Side-chain replacements in a minibinder against 2-oxoacid:ferredoxin oxidoreductase subunit beta

Target, the beta subunit from Saccharolobus solfataricus: MAGLKVEWNDWCPGCGNFGILSAEQQAIQELGLDPKKVVLVSGIGCSGKIPHFIRLPASGVHTLHGRALTFAIGIKLANPSLEVIVNGGDGDQLGIGVGHFVSAGRRNVDLTVIVHNNGVYGLTKGQASPTLKLGVKTKSLPKPNINSDINPIALAISSGYTFVARGYAYDVKHLKEIIKKAIKHKGLAMIDVLQPCPTYNDIHTKEYYDKRVYKLDEDPSWDPIVKKPEEMDDKMSKAILKSMEWGDRTPIGIFYQNELVSTYEQRIAERSPSYLDNPPAHDVIEFEGKPTTDVEDILKERRVT

Starting minibinder, 74 residues: SYEVEGFKDPEFERIIVAAAIVAYYLTKEYYGDDDDDDEDVAALLSDKWEVEVRHWDDDDGKLKDYYFYFDFDN

Computed backbone of the complex, before any changes:
């Protein structure tokens, strides 16, 4: 692809991020998206390099630690026609960014959030991330982890995310199809991707997961899609319970999907009917040399609500 | 206020500025001044941000990197 900035990739050999990069790139291409209308937002860390390594002319925004999701919300609200995908490590999104992760569920902005779940803070010294289970001792830890883990699937469902899935970085074909469905989903989507980090996490390796993962989509009795409002409580409860399975068997696939919930963009459009045809990004600002934009008005409405 | 050098797409520039304002508002609403004695939270509440943006330049036919510098003190 002429005009792409090709950077030397410095990820560790066997890093699961290679699988996520491949699946995400293929998903965007197979959906036939205009890559110039795709925005990849990332935080700090190894996963934050996805916009640098992807071989598409998509825009990349490398944000401050813990703020990838808030930046992505702002991008989408400024121009709802953009496809916005967030990539961030479990430390970035469920550690320092956990307040934003939870509060985003109240809005249902049409975003795809990919959590690179490896149980470690890889760029620092491999400290335990919020997803490393209690008592686990990786080679990078001097002692076993003494904190209980966060369950990203259960947290997302209970916070109001309307598409919640788990992927596996070494099953690129399966992960690609999950990403495609998350992008097509009309609302806030989160994919928790099991991402081996062989440099720091010698417990949750490719071999560990290969013996344990199983696909929910191969179970004909598993139906994660809410088709009627009365199904919501039952399907949410079953998805949360399913997400607690760990050990000998680890489910991957779509846990929960609900398109009956309106997106934040649709709610804004109901209050301001011109929003979808004339979003803030289209405004030309030439008043007293200061920007004037509907985004500031949208922010004031949030404070009232 | 913000600064960026050489950015040529005014619509995407407005998107980035809007996104920074939204991100700043949501950060201050959630964390606020109540946690200002926490060193990690104080760093989060910085009014000066650097955001790296990679964006297609139609004139040169390639992706380029740009640096937006935000100062929310003003």
């Amino acid at each position: 692809m002429a005009g792409l900035k090709v950077e030397w990739n410095d990820w560790c050999p066997g890093c699961g991020n290679f699988g996520i990069l491949s699946a995400e790139q293929q998903a965007i291409q197979e959906l036939g998206l205009d890559p110039k209308k795709v925005v990849l937002v990332s935080g700090i860390g190894c996963s934050g390099k996805i916009p640098h390594f992807i071989r598409l002319p998509a825009s990349g925004v490398h944000t401050l630690h813990g703020r990838a999701l808030t930046f992505a919300i702002g991008i989408k609200l400024a121009n709802p026609s953009l496809e916005v995908i967030v990539n961030g490590g479990d430390g970035d999104q469920l550690g320092i960014g956990v307040g934003h992760f939870v509060s985003a569920g109240r809005r249902n902005v049409d975003l795809t959030v990919i959590v690179h779940n490896n149980g470690v803070y890889g760029l620092t010294k491999g400290q335990a991330s919020p997803t490393l289970k209690l008592g686990v001792k990786t080679k990078s830890l001097p002692k076993p982890n003494i904190n209980s883990d966060i369950n990203p699937i259960a947290l997302a469902i209970s916070s109001g995310y309307t598409f919640v899935a788990r992927g596996y970085a070494y099953d690129v074909k399966h992960l690609k199809e999950i990403i495609k469905k998350a992008i097509k989903h009309k609302g806030l989507a989160m994919i928790d991707v099991l991402q081996p980090c062989p440099t720091y996490n010698d417990i949750h390796t490719k071999e560990y997961y290969d013996k344990r993962v199983y696909k929910l989509d191969e179970d004909p009795s598993w139906d994660p899609i809410v088709k009627k409002p009365e199904e919501m409580d039952d399907k949410m409860s079953k998805a949360i319970l399913k997400s607690m399975e760990w050990g000998d068997r680890t489910p991957i696939g779509i846990f929960y999907q609900n398109e009956l919930v309106s997106t934040y963009e649709q709610r804004i459009a109901e209050r301001s009917p011109s929003y979808l045809d004339n979003p803030p990004a289209h405004d030309v600002i030439e008043f007293e040399g200061k920007p004037t934009t509907d985004v500031e008005d949208i922010l004031k409405e949030r404070r009232v609500t | 206020s913000y600064e960026v050098e050489g950015f040529k797409d005014p619509e995407f520039e407005r998107i980035i500025v809007a996104a920074a304002i939204v991100a700043y508002y949501l950060t201050k609403e959630y964390y606020g001044d109540d946690d200002d004695d926490d060193e990690d939270v104080a760093a989060l509440l910085s009014d000066k941000w650097e955001v790296e943006v990679r964006h297609w330049d139609d004139d040169d036919g390639k992706l380029k990197d740009y640096y937006f510098y935000f100062d929310f003190d003003n």

The site is largely helical. Helix 1 of the binder lies across target T70, F71, G74 and I75, reaching target N79 and A281 at one end and target G99 and H100 at the other. Binder helix 2 meets target R67 and I96. Binder strand 2 pairs through its backbone with target G60 and H62, and strand 3 runs beside target G3 to K5.

All structures here are computed, and every statement about binding is a prediction drawn from the modeled interface, not a measurement. Each design is made from and compared with the reference, the best design up to that point, which is initially the starting sequence. Replacements always refer to the binder.

1. E11→M/L63→Q is predicted to be harmless. In helix 1, E11 hydrogen-bonds to target N79; methionine gives up that bond, stays against target A281 and adds contact with H282. In strand 3, glutamine keeps the backbone pairing with target G3 and the contact with L4, but trades leucine's nonpolar contact with target P57 for hydrogen bonds to the backbone of K5, L56 and A58. The gains and losses may offset one another, and the reference is unchanged.

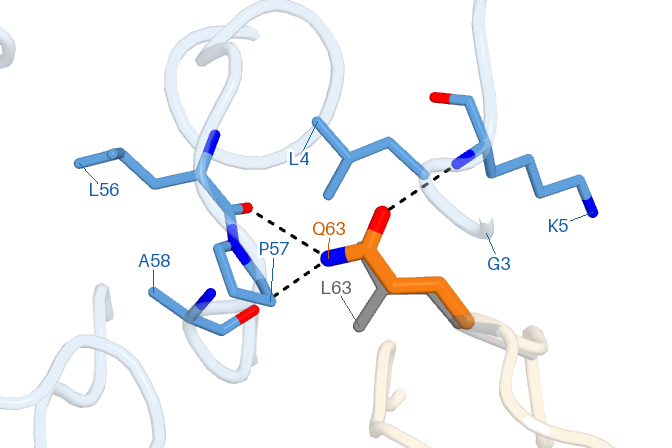
L63→Q beside target G3, L4, K5, L56, P57 and A58, with the old side chain gray, the new one orange and target residues blue. Only one of the repeated predictions is pictured each time, with dashes for its possible hydrogen bonds; some don't hold up in repeat predictions, and the text doesn't count them.

2. R14→N/W49→F is expected to leave affinity about the same. R14, in helix 1, donates hydrogen bonds to the backbone of target A281 and D283 and lies along D283 and I285, whereas the shorter asparagine only rests against A281. In strand 2, phenylalanine retains tryptophan's contacts with target L64 and R67 but not with F71. Neither the reach of arginine nor the larger ring appears essential here. Neither replacement is kept.

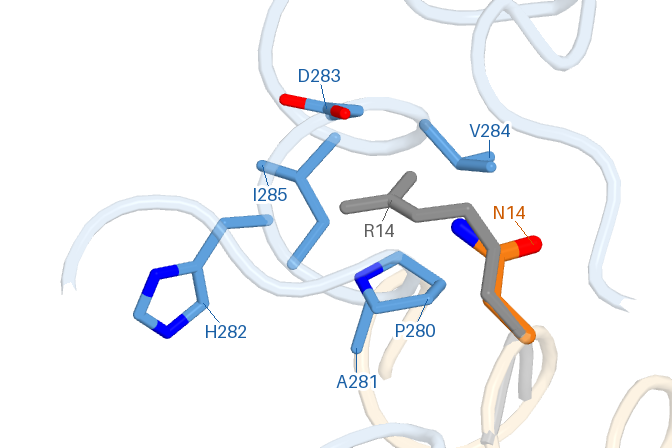
R14→N next to the target segment from P280 to I285.

3. A19→L/I21→L is predicted to impair binding severely. A19 points from helix 1 toward target F71, G74 and I75. Leucine meets the same residues, but the binder shifts on the target, and binder I15 loses contact with target N79. L21 reaches target L299, where isoleucine had no consistent partner. A plausible reading is that the helices sit too close at position 19 to admit a leucine, although a contribution from position 21 cannot be excluded. The pair is discarded.

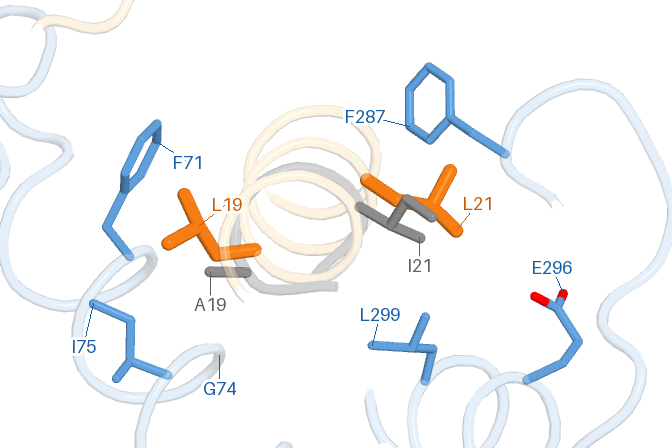
A19→L/I21→L among target F71, G74, I75, E296 and L299.

4. For E11→A/Y30→R, no appreciable change in binding is predicted. Alanine removes the hydrogen bond to target N79 and only grazes A281. Farther along helix 1, arginine preserves tyrosine's contact with target G99 and extends it to H100. As in design 1, the bond from E11 seems dispensable. The starting sequence remains the reference.

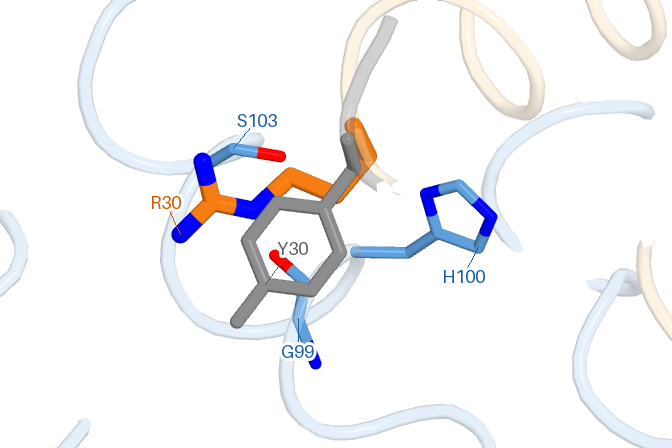
Y30→R near target G99, H100 and S103.

5. A23→S/Y30→N is expected to enhance affinity. Serine keeps alanine's fit against target T70 and F71, and its hydroxyl adds a hydrogen bond to T70 with little extra bulk. Tyrosine at position 30 simply rested on target G99, while asparagine hydrogen-bonds to target H100 and S103. Nearby, binder T27 comes into contact with target H100, and binder Y31 gains a hydrogen bond to the backbone of target G99. Short polar side chains probably suit these positions because they can pair with the target's polar groups at close range, but the two contributions cannot be separated. This design becomes the reference.

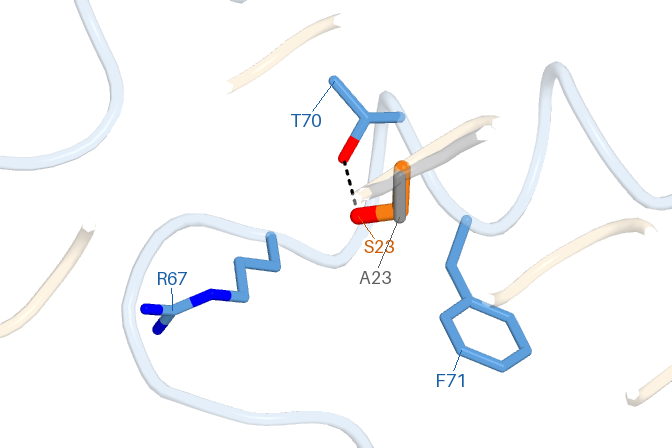
A23→S beside target R67, T70 and F71.

6. D40→E/W49→F/E52→P/L63→M is predicted to improve binding. In helix 2, the longer glutamate lies against target I96, which aspartate hardly reached. F49 contacts target L64, R67 and F71, as tryptophan did. Proline preserves the backbone hydrogen bond from strand 2 to target H62 and adds side-chain contact with it. M63 stays against target L4 and P57, though the backbone pairing with G3 is absent in this model. Elsewhere, binder T27 gains a hydrogen bond to target R67 while binder A43 loses one, and binder I16 moves from target F71 to V61. Closer packing at positions 40 and 52 may explain the gain, but no replacement is isolated. All four are carried forward.

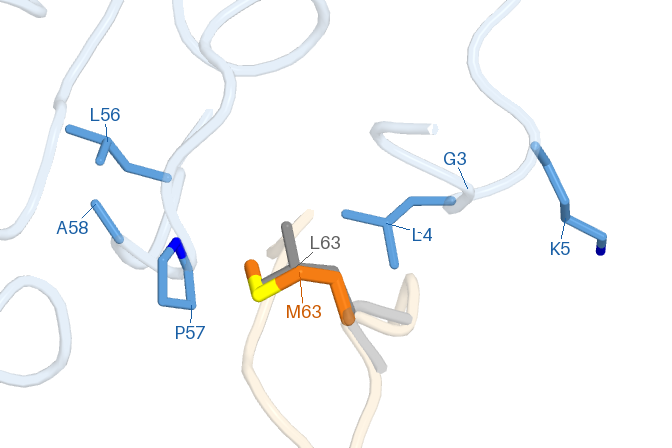
L63→M alongside target G3, L4, K5, L56, P57 and A58.

7. F12→Y/Y31→F/P52→K/V53→N is expected to reduce affinity sharply. Phenylalanine at position 31 still lies against target G99 and H100, but without a hydroxyl it loses the hydrogen bonds to the backbone of I96, V98 and G99. Adding a hydroxyl at position 12 keeps contact with target S59 but forfeits the nonpolar V39. Lysine retains the backbone bond to target H62 while its side chain turns to target H52, with which binder R54 loses contact. N53, like valine, makes only glancing contact. The lost bonds at position 31 are a likely contributor among several, and the reference stands.

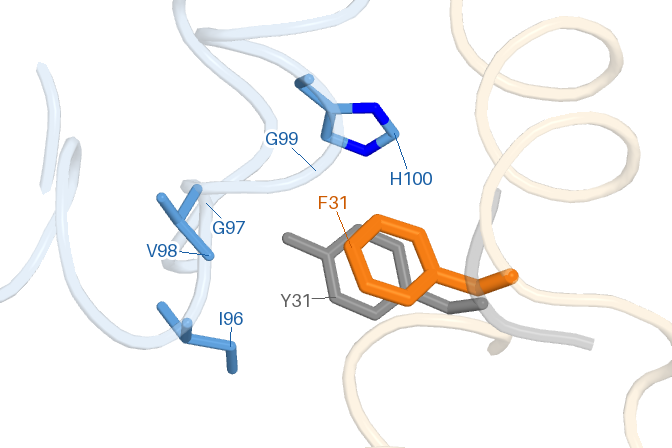
Y31→F next to the target segment from I96 to H100.

8. A19→Q/Y25→H is predicted to be harmful. Glutamine faces the same target F71, G74 and I75 as alanine, and neighboring binder A20 loses contact with F71. Y25, also in helix 1, lies against target E296 and L299, whereas the smaller histidine finds no lasting partner. Crowding at position 19 would agree with design 3, and the lost contacts at position 25 could add to it. Both replacements are dropped.

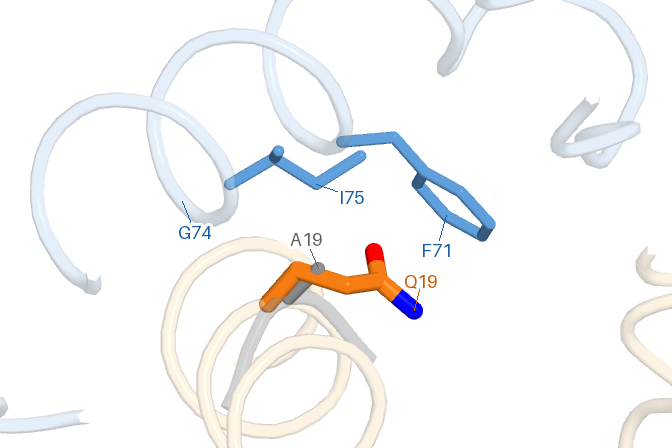
A19→Q facing target F71, G74 and I75.

9. E11→H/A18→D is predicted to be harmless. Histidine exchanges the hydrogen bond to target N79 for one to the backbone of A281, which binder R14 no longer makes. Aspartate keeps alanine's contact with target V295 and also reaches A78. A charge beside these nonpolar residues might be costly, yet no net penalty appears, and position 11 again seems permissive. The reference is still design 6.

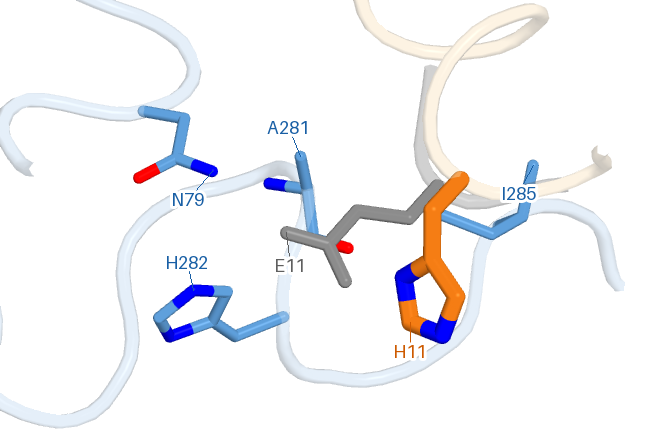
E11→H near target N79, A281, H282 and I285.

10. With L26→E/Y31→H, affinity is expected to fall. L26, in helix 1, fits against target T70 and I73; glutamate loses I73 but forms a salt bridge with target R107. Histidine falls short of tyrosine's backbone partners and only brushes target I96. The hydrogen bond from binder T27 to target R67 also disappears, as does the contact of binder F49 with target F71. The new salt bridge apparently does not make up for the lost packing and hydrogen bonds, so the pair is not kept.

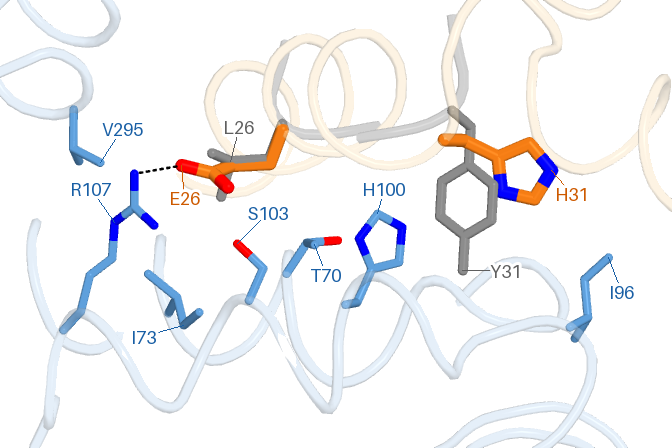
L26→E/Y31→H among target T70, I73, I96, H100, S103 and R107.

11. Y31→F/P52→T is predicted to impair binding. F31 again lacks the hydrogen bonds to the target backbone, and here it touches only target H100. Threonine maintains the backbone pairing with target H62 but not proline's side-chain contact. Binder T27 and F49 lose the same contacts as in design 10, which suggests a shared effect of removing Y31. The decline is smaller than in design 7, so Y31→F alone is unlikely to account for that larger loss. The reference is unchanged.

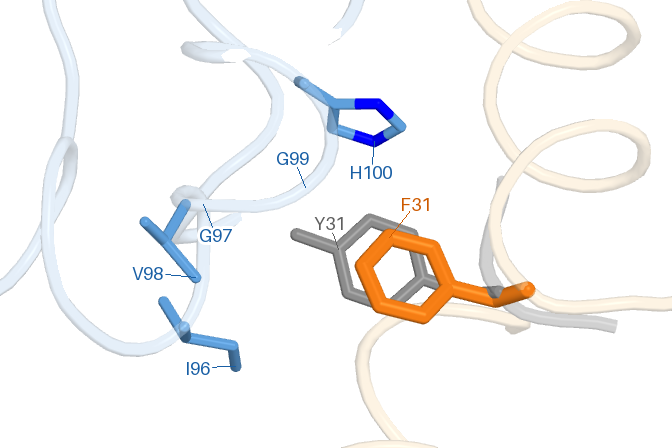
Y31→F beside target I96, G97, V98, G99 and H100.

12. Y24→N/E39→P is predicted to be helpful. Position 24, in helix 1, only skims target R67 as either tyrosine or asparagine, and position 39, in helix 2, has no stable target contact before or after. The contacts do not explain the gain. An effect on the binder's own shape is possible, since proline restricts the backbone. This design becomes the reference.

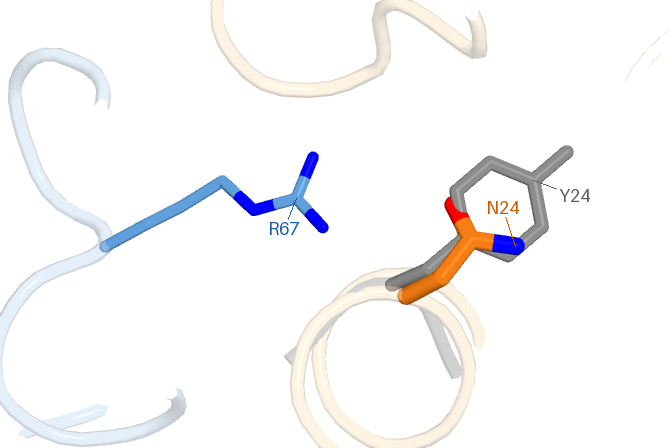
Y24→N near target R67.

13. A large loss of affinity is expected for A19→N/R54→A. Asparagine sits against target F71, G74 and I75, and binder A20 loses F71, as it did with glutamine at position 19. In strand 2, R54 lies along target K5 and H52 and hydrogen-bonds to the backbone of K5; alanine keeps only the backbone pairing with target G60. Crowding under helix 1 and loss of the long arginine side chain may both contribute. Neither replacement is retained.

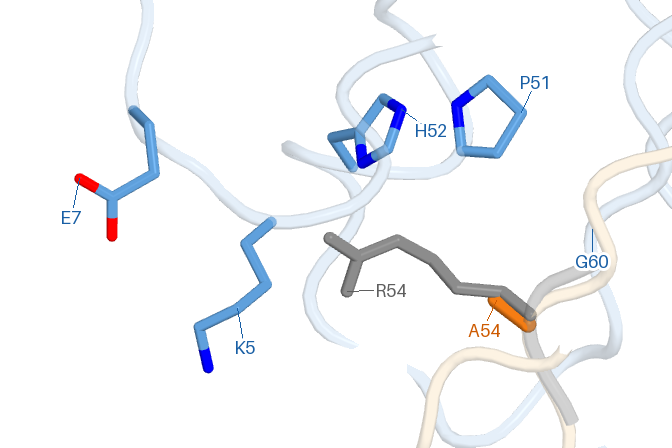
R54→A among target K5, E7, P51, H52 and G60.

14. E11→Q/V22→A/Y25→I/Y31→M is expected to reduce affinity. Glutamine moves the hydrogen bond at position 11 from target N79 to H282. V22 fills the space between target G74, V295 and L299, which alanine scarcely reaches. Isoleucine at position 25 keeps target K300 and gains E296, but loses L299 and R303. Methionine touches target H100 without any of Y31's hydrogen bonds to the backbone of I96 and V98 to H100. Given the earlier tolerance at position 11, the other three replacements are the likelier causes. The reference stands.

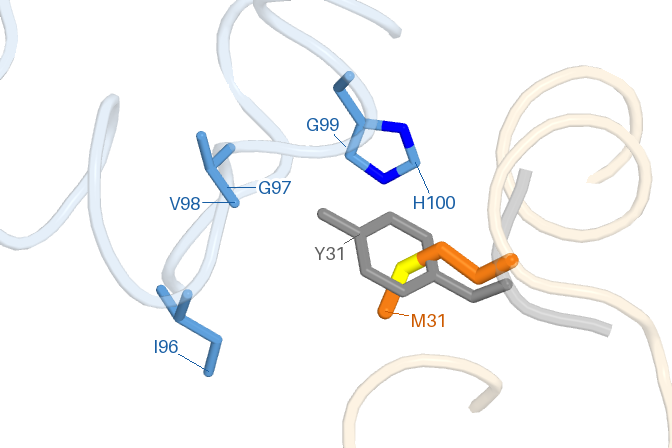
Y31→M next to the target segment from I96 to H100.

The best design overall is design 12, which is predicted to bind far better than the starting sequence, with a confidently modeled interface. It carries A23→S/Y24→N/Y30→N/E39→P/D40→E/W49→F/E52→P/L63→M.

Final sequence: SYEVEGFKDPEFERIIVAAAIVSNYLTKENYGDDDDDDPEVAALLSDKFEVPVRHWDDDDGKMKDYYFYFDFDN

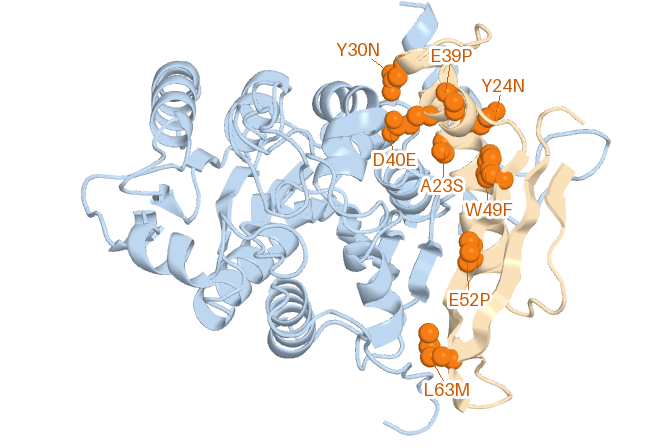
The whole final complex, with the target pale blue, the binder pale orange and side chains that differ from the start as orange spheres.

The predictions favor a helix 1 that sits close against target T70, F71, G74 and I75, with alanine at binder position 19 and nonpolar V22, L26 and the ring of Y25 filling the space around target I73, V295 and L299. They favor short hydrogen-bonding side chains at binder positions 23 and 30, facing target T70, H100 and S103, and tyrosine at 31, whose hydroxyl reaches the target backbone from I96 to H100. Beyond this helix, the favored design has E40 against target I96, an aromatic ring at 49 against target L64, R67 and F71, and a paired strand with P52 against target H62 and R54 along target K5 and H52. Binder position 11 accepts varied side chains, and positions 14, 18 and 63 show some tolerance.

The clearest changes to avoid are enlarging A19 and replacing Y31, since every design that does either is predicted to bind less well. Shrinking V22, Y25 or R54, or putting a charge at position 26, is also disfavored. Because replacements always come in combination, these preferences remain inferences, best supported where a pattern recurs.